# Mutations in a minibinder designed against a Pseudomonas response regulator

The target was a response regulator from Pseudomonas, possibly a single domain of the protein.

Target sequence: MSINEAIPPKLILYSQSPGLLLQYWASLNALGIYNVTPCAIWATLMQCPPSADRYDLLLYDHSGVDECLSDVLPRLAERRVARQIIVLTHIDPAPRHRLLAWAMDKGIALLDVANPPMDSKTLLGLLEKWGTGRQQSLSRSG

Starting binder sequence: MSFREALKNFRRFILELIENGDEEGAEESFEVFQKYYPEPFPPFDFSSFSNPEEIYKEFDAYFDENEEEIDKRAEEQEKQ

Modelled complex:
Amino acid sequence: MSINEAIPPKLILYSQSPGLLLQYWASLNALGIYNVTPCAIWATLMQCPPSADRYDLLLYDHSGVDECLSDVLPRLAERRVARQIIVLTHIDPAPRHRLLAWAMDKGIALLDVANPPMDSKTLLGLLEKWGTGRQQSLSRSG
Amino acid sequence: MSFREALKNFRRFILELIENGDEEGAEESFEVFQKYYPEPFPPFDFSSFSNPEEIYKEFDAYFDENEEEIDKRAEEQEKQ
Repeated sequence: MSINEAIPPKLILYSQSPGLLLQYWASLNALGIYNVTPCAIWATLMQCPPSADRYDLLLYDHSGVDECLSDVLPRLAERRVARQIIVLTHIDPAPRHRLLAWAMDKGIALLDVANPPMDSKTLLGLLEKWGTGRQQSLSRSG
Repeated sequence: MSFREALKNFRRFILELIENGDEEGAEESFEVFQKYYPEPFPPFDFSSFSNPEEIYKEFDAYFDENEEEIDKRAEEQEKQ
């Protein structure tokens, strides 16, 4: 879905699994979304460009990571990797709800939490949700 | 942004993996890439080179050598 601006959104994908990462990358390209940076190296993710070149959205795959999301998400927010974060992790509904509520309480821009692997329908739905929120913000700040 | 820009991001991604010594990750990533975009990208054999610097140099050149076909494929993809 095209956003009402001439400047396309800037996305970054992070996963420790390069193969899985590129499945998401290819899914986004199939939806016509090409301004997407794949990243498989944590150190590189933490050294993302200064805030002027900040990503609009980080799709963060937490699969197989030995660290708690409650420790990872504040560091992503502090480093200002992206304006909004979507987390991919295996999570049941109740812990998912608590994580979203916790992030809101901490002021962390966590847009959603979804189970991997993400199919194209789910990915499109998340992008539509993000696009709607971005449009409303742009309208209001005008 | 065009599909050509997505391919430049892919190129940088693979080269970064090689530079950081993750040749296996680079090979896996390229295999996944070719699963989605098998034409006109000829195979690249990561194991045919003796060290990461050689792999980096040869993979970087691979994209330069295939630039015209990559550009044509990107244009065809955008028309669909």

All structures and binding outcomes are predictions from modelled interfaces, and none was measured.

## 1. F13I, N20D and Y37F

The parent sequence, meaning the best design so far, was initially the starting binder. In its first helix, F13 lay against target P18, L21, L22 and P38 through A40, and N20 touched target I41. Binder Y37, in a loop, met target W25. In the model, the three mutations appeared to leave the binder worse at binding, and they were dropped. No reliable complex emerged. Isoleucine may have been too small to fill the broad, mostly nonpolar site of F13, although its effect was not isolated.

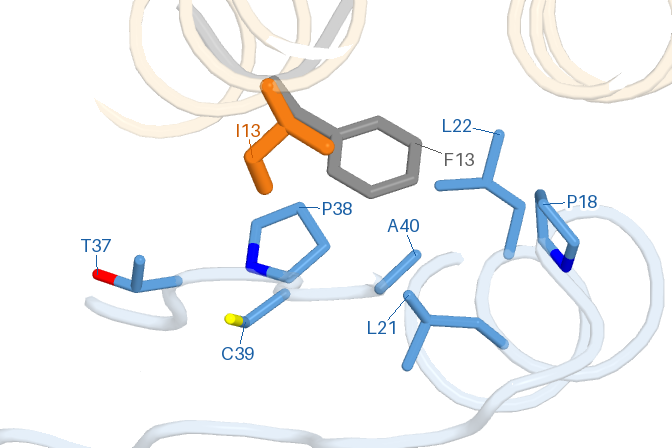
F13I, overlaid on the parent's pose near target P18, L21, L22 and P38, with the old side chain gray, the new one orange and target residues blue. In every panel, a dashed line is a polar contact in that particular model; the text counts only contacts that most of the models share.

## 2. E5L and N20H

Both positions lay in binder helix 1, where E5 had no persistent target contact and N20 touched target I41. Against the parent sequence, this design won on predicted affinity and became the new parent. L5 reached target Y34 and N35, and H20 stayed on I41, while binder M1 lost target P8. The added nonpolar contact of leucine with the tyrosine ring plausibly helped, but histidine may also have contributed.

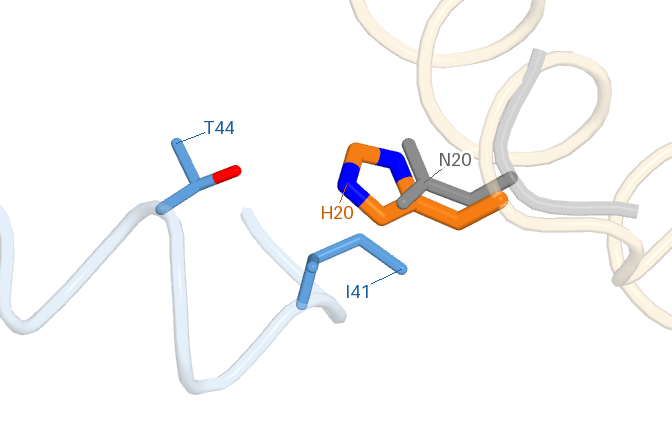
N20H beside target I41 and T44.

## 3. A6E and F10Y

In binder helix 1, A6 sat against target W25 and Y34, and F10 against target L22 and W25. The predicted consequence for complex formation was a large loss, so the parent was kept. The binder could not be placed with confidence. Both mutations put polar groups against a nonpolar surface, where shedding water is costly, and glutamate probably also needed more room than alanine.

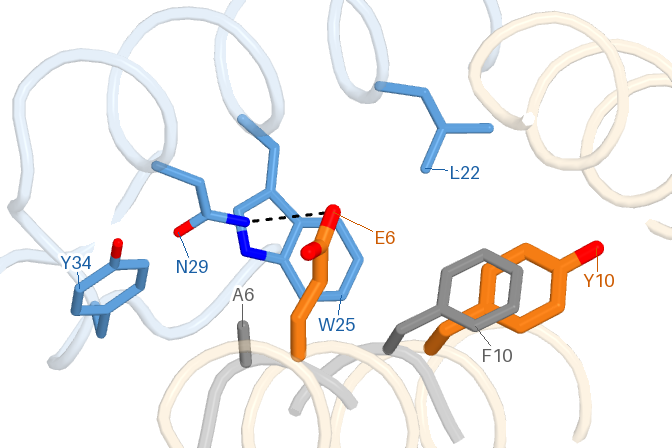
A6E and F10Y near target L22, W25, N29 and Y34.

## 4. L5Q and A6P

These neighbours in binder helix 1 shared target Y34, with L5 also touching target N35 and A6 target W25. The mutations were expected to weaken the complex greatly and were discarded. No dependable binding arrangement was found. Proline lacks the backbone NH used in helical hydrogen bonding and may have distorted this turn, while glutamine gave up the nonpolar surface of leucine.

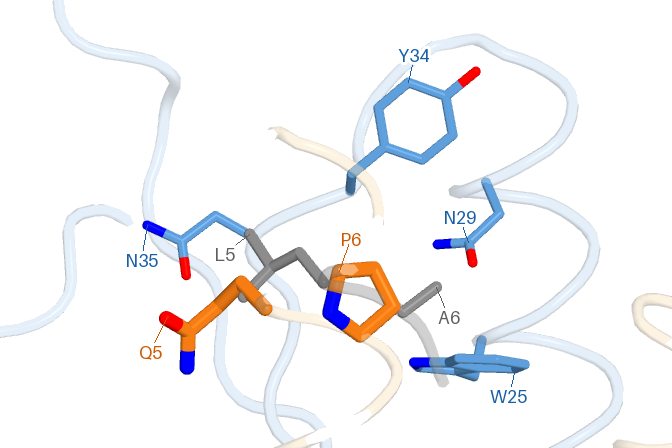
A6P and L5Q near target W25, Y34 and N35.

## 5. F3H and E28S

F3, early in binder helix 1, rested on target Y34, and E28 in helix 2 only grazed target G19. Set against the parent sequence, the design was predicted to be inferior and was not retained. H3 kept the Y34 contact and added a hydrogen bond to it, whereas S28 had no lasting contact. A hydrophobic ring may suit Y34 better than a polar one, even with that bond, but E28S could share the responsibility.

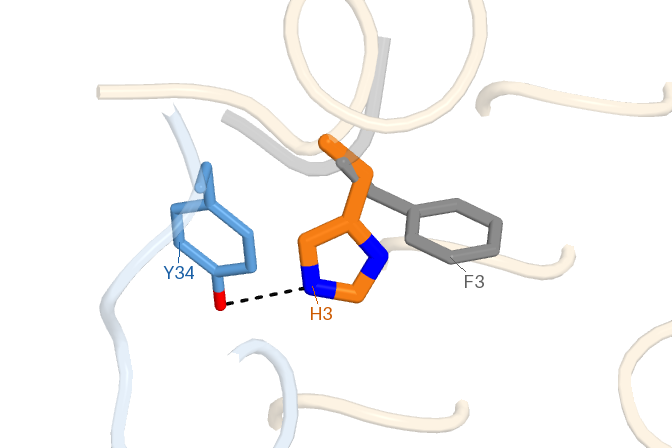
F3H beside target Y34.

## 6. F3D and E28R

Binder F3, on target Y34, and binder E28, at the fringe of target G19, were next changed to aspartate and arginine. Predicted affinity fell sharply, and the parent stood. The model gave no trustworthy complex. Losing the ring at position 3 altogether would fit a larger penalty than in design 5, though the charge reversal at position 28 was an alternative cause.

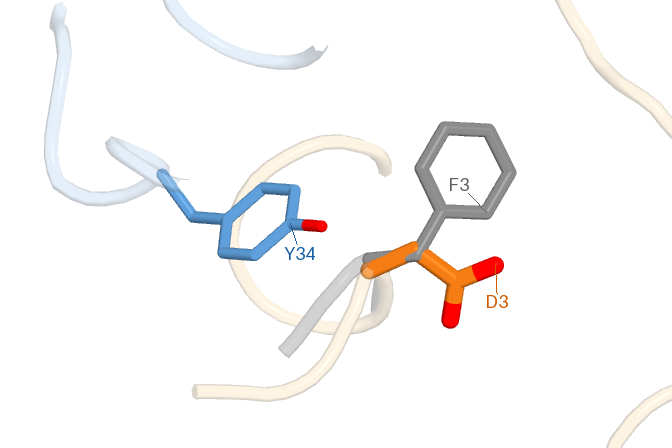
F3D beside target Y34.

## 7. L7V and Y36P

L7 in binder helix 1 brushed target W25, and Y36 at the end of helix 2 lay on target Q23 and A26. In the model, these mutations appeared to make binding far worse, and neither was kept. The binder's position was left uncertain. Proline probably disturbed the helix end and could not reach as far as tyrosine; valine, which favors helices less than leucine does, may have added to the cost.

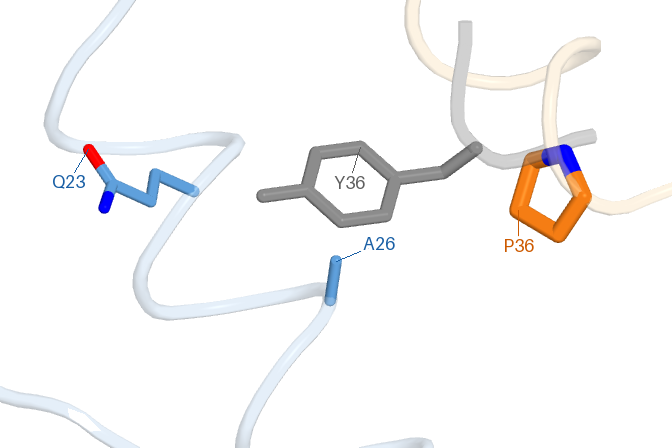
Y36P near target Q23 and A26.

## 8. A6Q and V32I

Binder A6 sat against target W25 and Y34, and V32 in helix 2 touched target L22. The design lost to the parent sequence by a wide margin in predicted affinity and was rejected. Q6 hydrogen-bonded to target N29 and kept Y34, but left W25. I32 remained on L22, while binder F13 and S29 both lost that residue. Either larger side chain may have pushed the binder off its seat. Together with designs 3 and 4, this suggested that position 6 needed a small, helix-compatible residue.

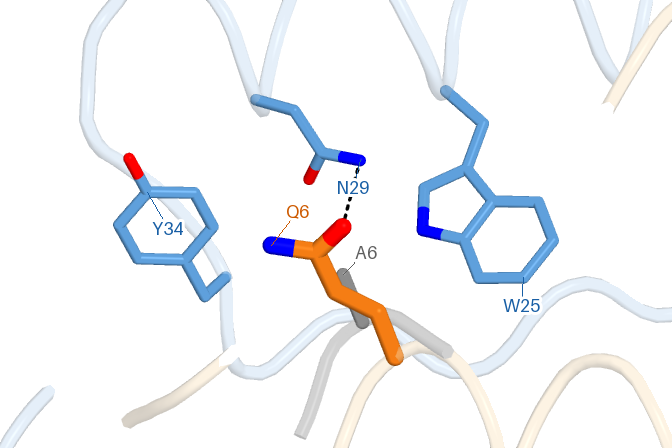
A6Q among target W25, N29 and Y34.

## 9. N9H and E16D

In binder helix 1, N9 hydrogen-bonded to the backbone of target V36, in a strand, and E16 made marginal contact with target I41 and T44. The predicted result was a gain in complex formation, and the design became the parent sequence. H9 lay along target N35, V36 and T37 and hydrogen-bonded to N35 and T37. D16 touched and hydrogen-bonded to T44. Binder M1 regained target P8, while binder S29 loosened from target L22. Histidine offers both a flat ring and polar nitrogens, and the shorter aspartate may have presented its carboxylate better; either could account for the gain.

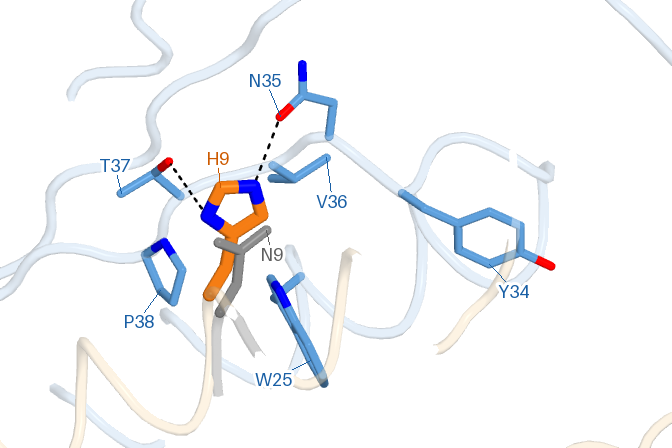
N9H alongside target N35, V36 and T37.

## 10. H9V, D16Y and S29M

Binder H9 was hydrogen-bonded to target N35 and T37, and D16 to target T44. S29 in binder helix 2 lightly touched target P18 and L22. The mutations were expected to weaken the complex severely and were not carried forward. No convincing complex was modelled. Valine cannot form side-chain hydrogen bonds, tyrosine was probably too long to replace aspartate, and methionine may have crowded P18 and L22.

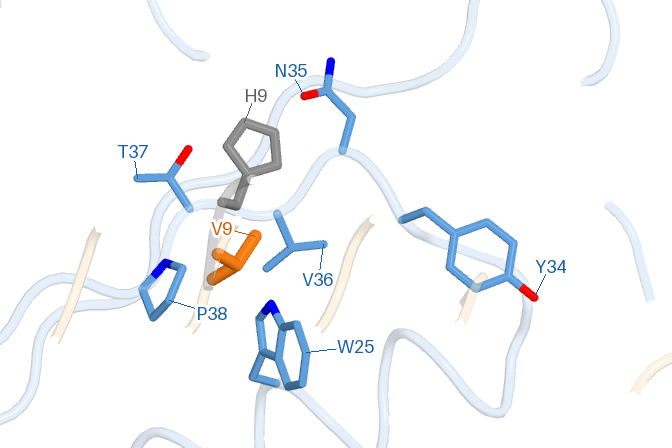
H9V, overlaid on the parent's pose beside target N35, V36 and T37.

## 11. M1Q, F13I and E78Q

The binder's N-terminal M1 touched target P8, Y34 and N35, and F13 covered target L21 and P38 through A40. E78 in helix 3 skimmed target Y34. Compared with the parent sequence, predicted binding was far inferior, and the design was dropped. As in design 1, the placement of the binder was unreliable. F13I was common to both, which suggested, without isolating it, a need for the aromatic ring.

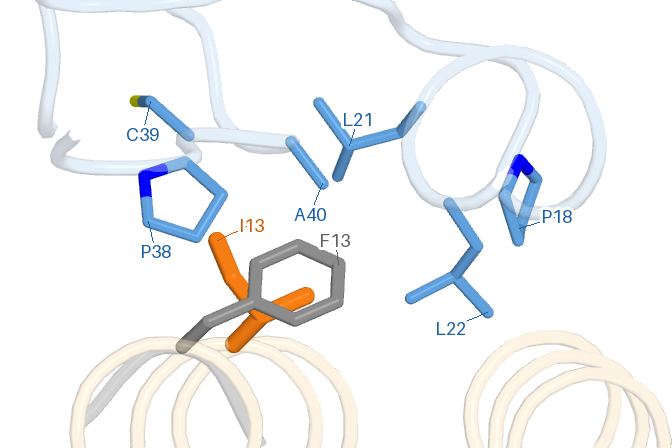
F13I near target L21, P38, C39 and A40.

## 12. H9F and E78Y

Binder H9 contacted target N35 through T37, with hydrogen bonds at either end, and binder E78 lay at the edge of target Y34. With these two mutations, predicted affinity fell, leaving the parent in place. F9 touched the same residues without the hydrogen bonds, and Y78 only grazed target N29 and Y34. This suggested that the nitrogens of histidine mattered in addition to its shape.

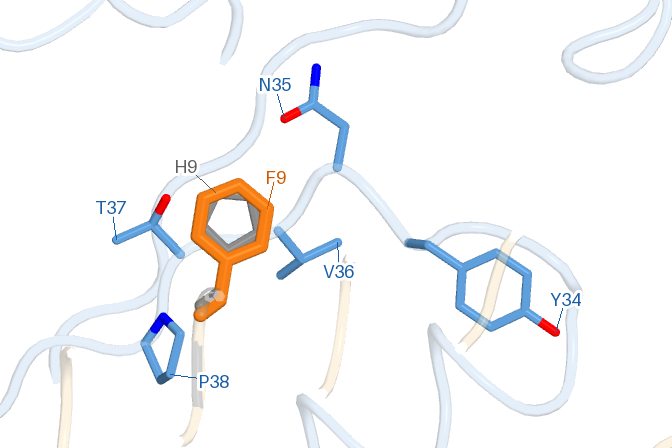
H9F alongside target N35, V36 and T37.

## 13. M1I, H9Q and L17M

Binder M1 touched target P8, Y34 and N35, H9 spanned target N35 through T37, and L17 in helix 1 met target I41. The model indicated worse binding, so the mutations were set aside. I1 lost N35, Q9 kept only T37 and its hydrogen bond, and M17 shifted from I41 to target P18 and A40. Binder Y36 also lost target Q23. Flexible glutamine apparently replaced only part of histidine's role, although the losses were spread over several sites.

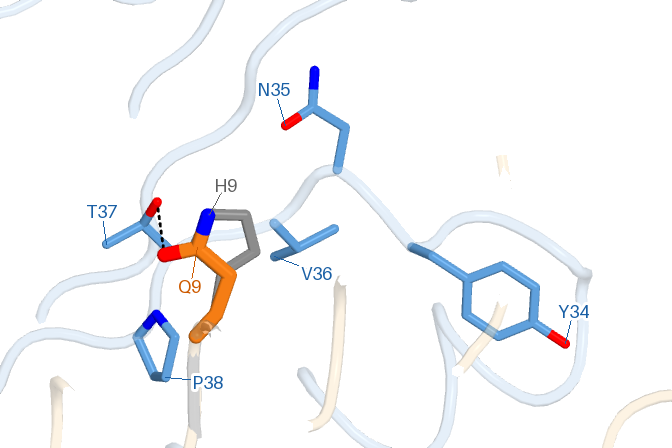
H9Q near target N35, V36 and T37.

## 14. H9D and G25S

Binder H9 held its hydrogen bonds to target N35 and T37, and G25 in helix 2 just reached target P18. Against the parent sequence, the design lost heavily on predicted affinity and was discarded. The model did not settle on a complex. Aspartate is short, charged and normally unable to donate a hydrogen bond, making it a doubtful substitute for histidine. Serine may also have lacked room beside P18.

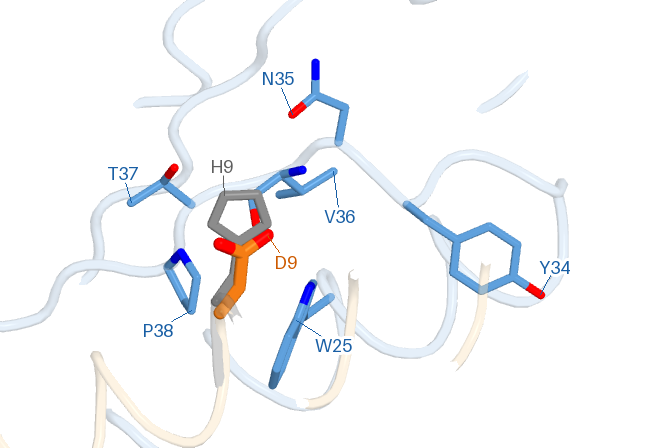
H9D near target N35, V36 and T37.

## 15. D16F and S29W

Binder D16 hydrogen-bonded to target T44, and binder S29 sat loosely against target P18 and L22. The predicted effect on complex formation was a large loss, and the parent was unchanged. No credible arrangement of the two proteins resulted. Phenylalanine could not keep the T44 bond, and tryptophan, like methionine in design 10, was probably too bulky for position 29.

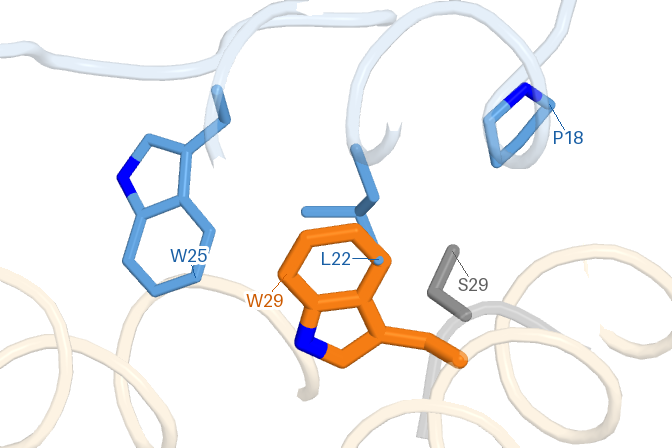
S29W, overlaid on the parent's pose near target P18, L22 and W25.

## 16. D16F, E28I and Y37Q

Binder D16 was bonded to target T44, and E28 had no regular target contact. Binder Y37 had rested on target W25 in the starting design and still did. These mutations were expected to weaken the complex substantially and were not adopted. The modelled placement was again unreliable. Every aromatic substitution at position 16 had accompanied a large loss, consistent with a preference for a small polar residue, but removing the ring next to W25 may also have mattered.

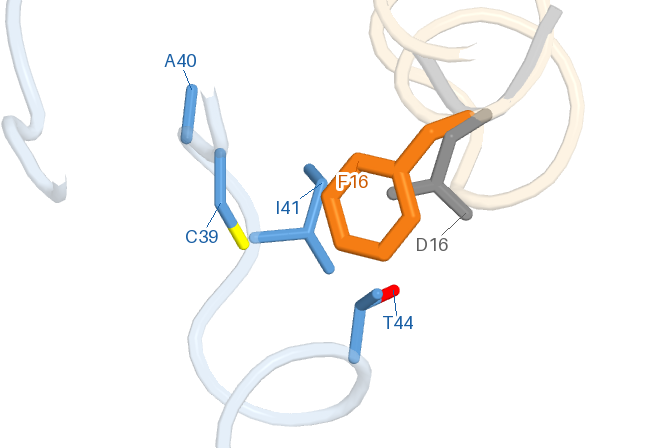
D16F, overlaid on the parent's pose near target I41 and T44.

## 17. S2G, S29A and Y36K

S2, at the start of binder helix 1, brushed target Y34. In helix 2, S29 lightly touched target P18 and L22, and Y36 lay on target Q23 and A26. Set against the parent sequence, the design was predicted to bind better and replaced it. G2 remained marginal, A29 settled against P18 and L22, and K36 kept both contacts of the tyrosine. Binder F13 and L17 gained P18 and binder E28 gained target G19, while M1 lost target P8. Small, nonpolar, helix-favoring alanine may have let the helices sit closer to the target, though it was not tested alone. The long lysine chain apparently stood in for the ring.

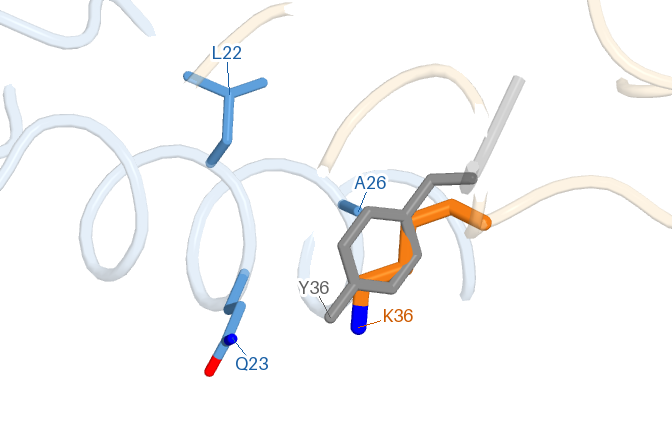
Y36K near target L22, Q23 and A26.

## 18. S48K, I55L and Y56M

S48 lay in a binder loop and I55 and Y56 in helix 3, none in sustained contact with the target. With these mutations, predicted affinity held about steady, and the parent was retained. The new side chains also stayed clear of the target, which probably explained the lack of effect.

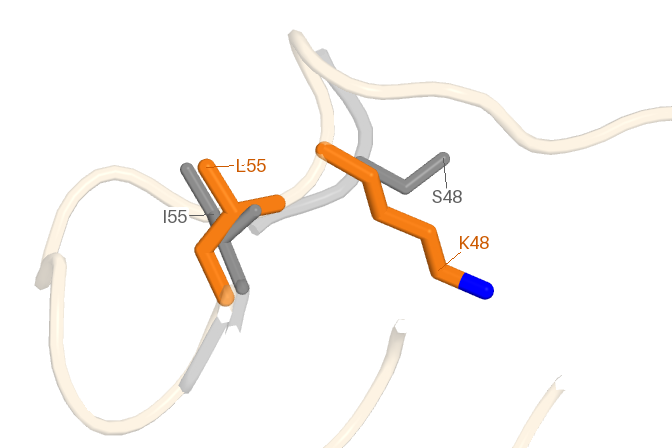
S48K and I55L, with no target residue near enough to be drawn.

## Final design and the preferences of the target

Design 17 was the best overall, carrying S2G, E5L, N9H, E16D, N20H, S29A and Y36K. It was predicted to bind far better than the starting binder, with a confidently modelled interface.

Final binder sequence: MGFRLALKHFRRFILDLIEHGDEEGAEEAFEVFQKKYPEPFPPFDFSSFSNPEEIYKEFDAYFDENEEEIDKRAEEQEKQ

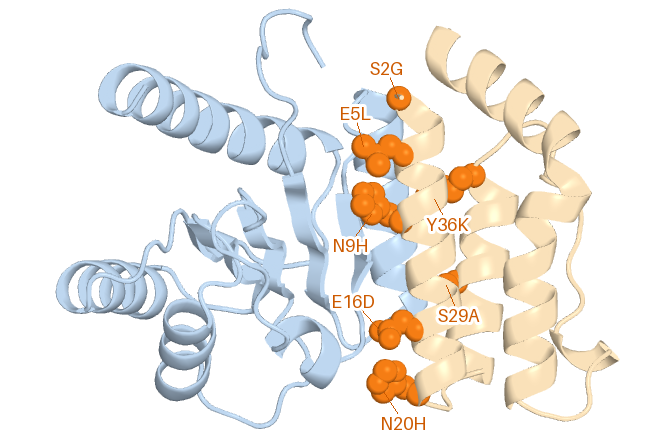
The final complex, with the target pale blue, the binder pale orange and side chains that differ from the start shown as orange spheres.

Binder helices 1 and 2 carried the interface. Because mutations were always combined, the preferences of individual positions remained inferences. The predictions favored a hydrophobic core, with binder F13 across target P18, L21, L22 and P38 through A40, and binder F10 and V32 on target L22. Binder F10 and F33 covered target W25, and binder F3 and L5 met target Y34. Alanine was favored at binder position 6, against target W25 and Y34, and at position 29, against target P18 and L22.

Around this core, the predictions favored histidine at binder position 9, hydrogen-bonding to target N35 and T37, and aspartate at 16, bonding to target T44. Binder L17 and H20 covered target I41, and either lysine or tyrosine at binder position 36 reached target Q23 and A26.

The predictions disfavored larger side chains at binder positions 6 and 29, aromatic rings at 16, isoleucine at 13, polar replacements at 3 and 10, and proline in the contacting helices. A new hydrogen bond did not rescue designs that gave up nonpolar character or contact in the core.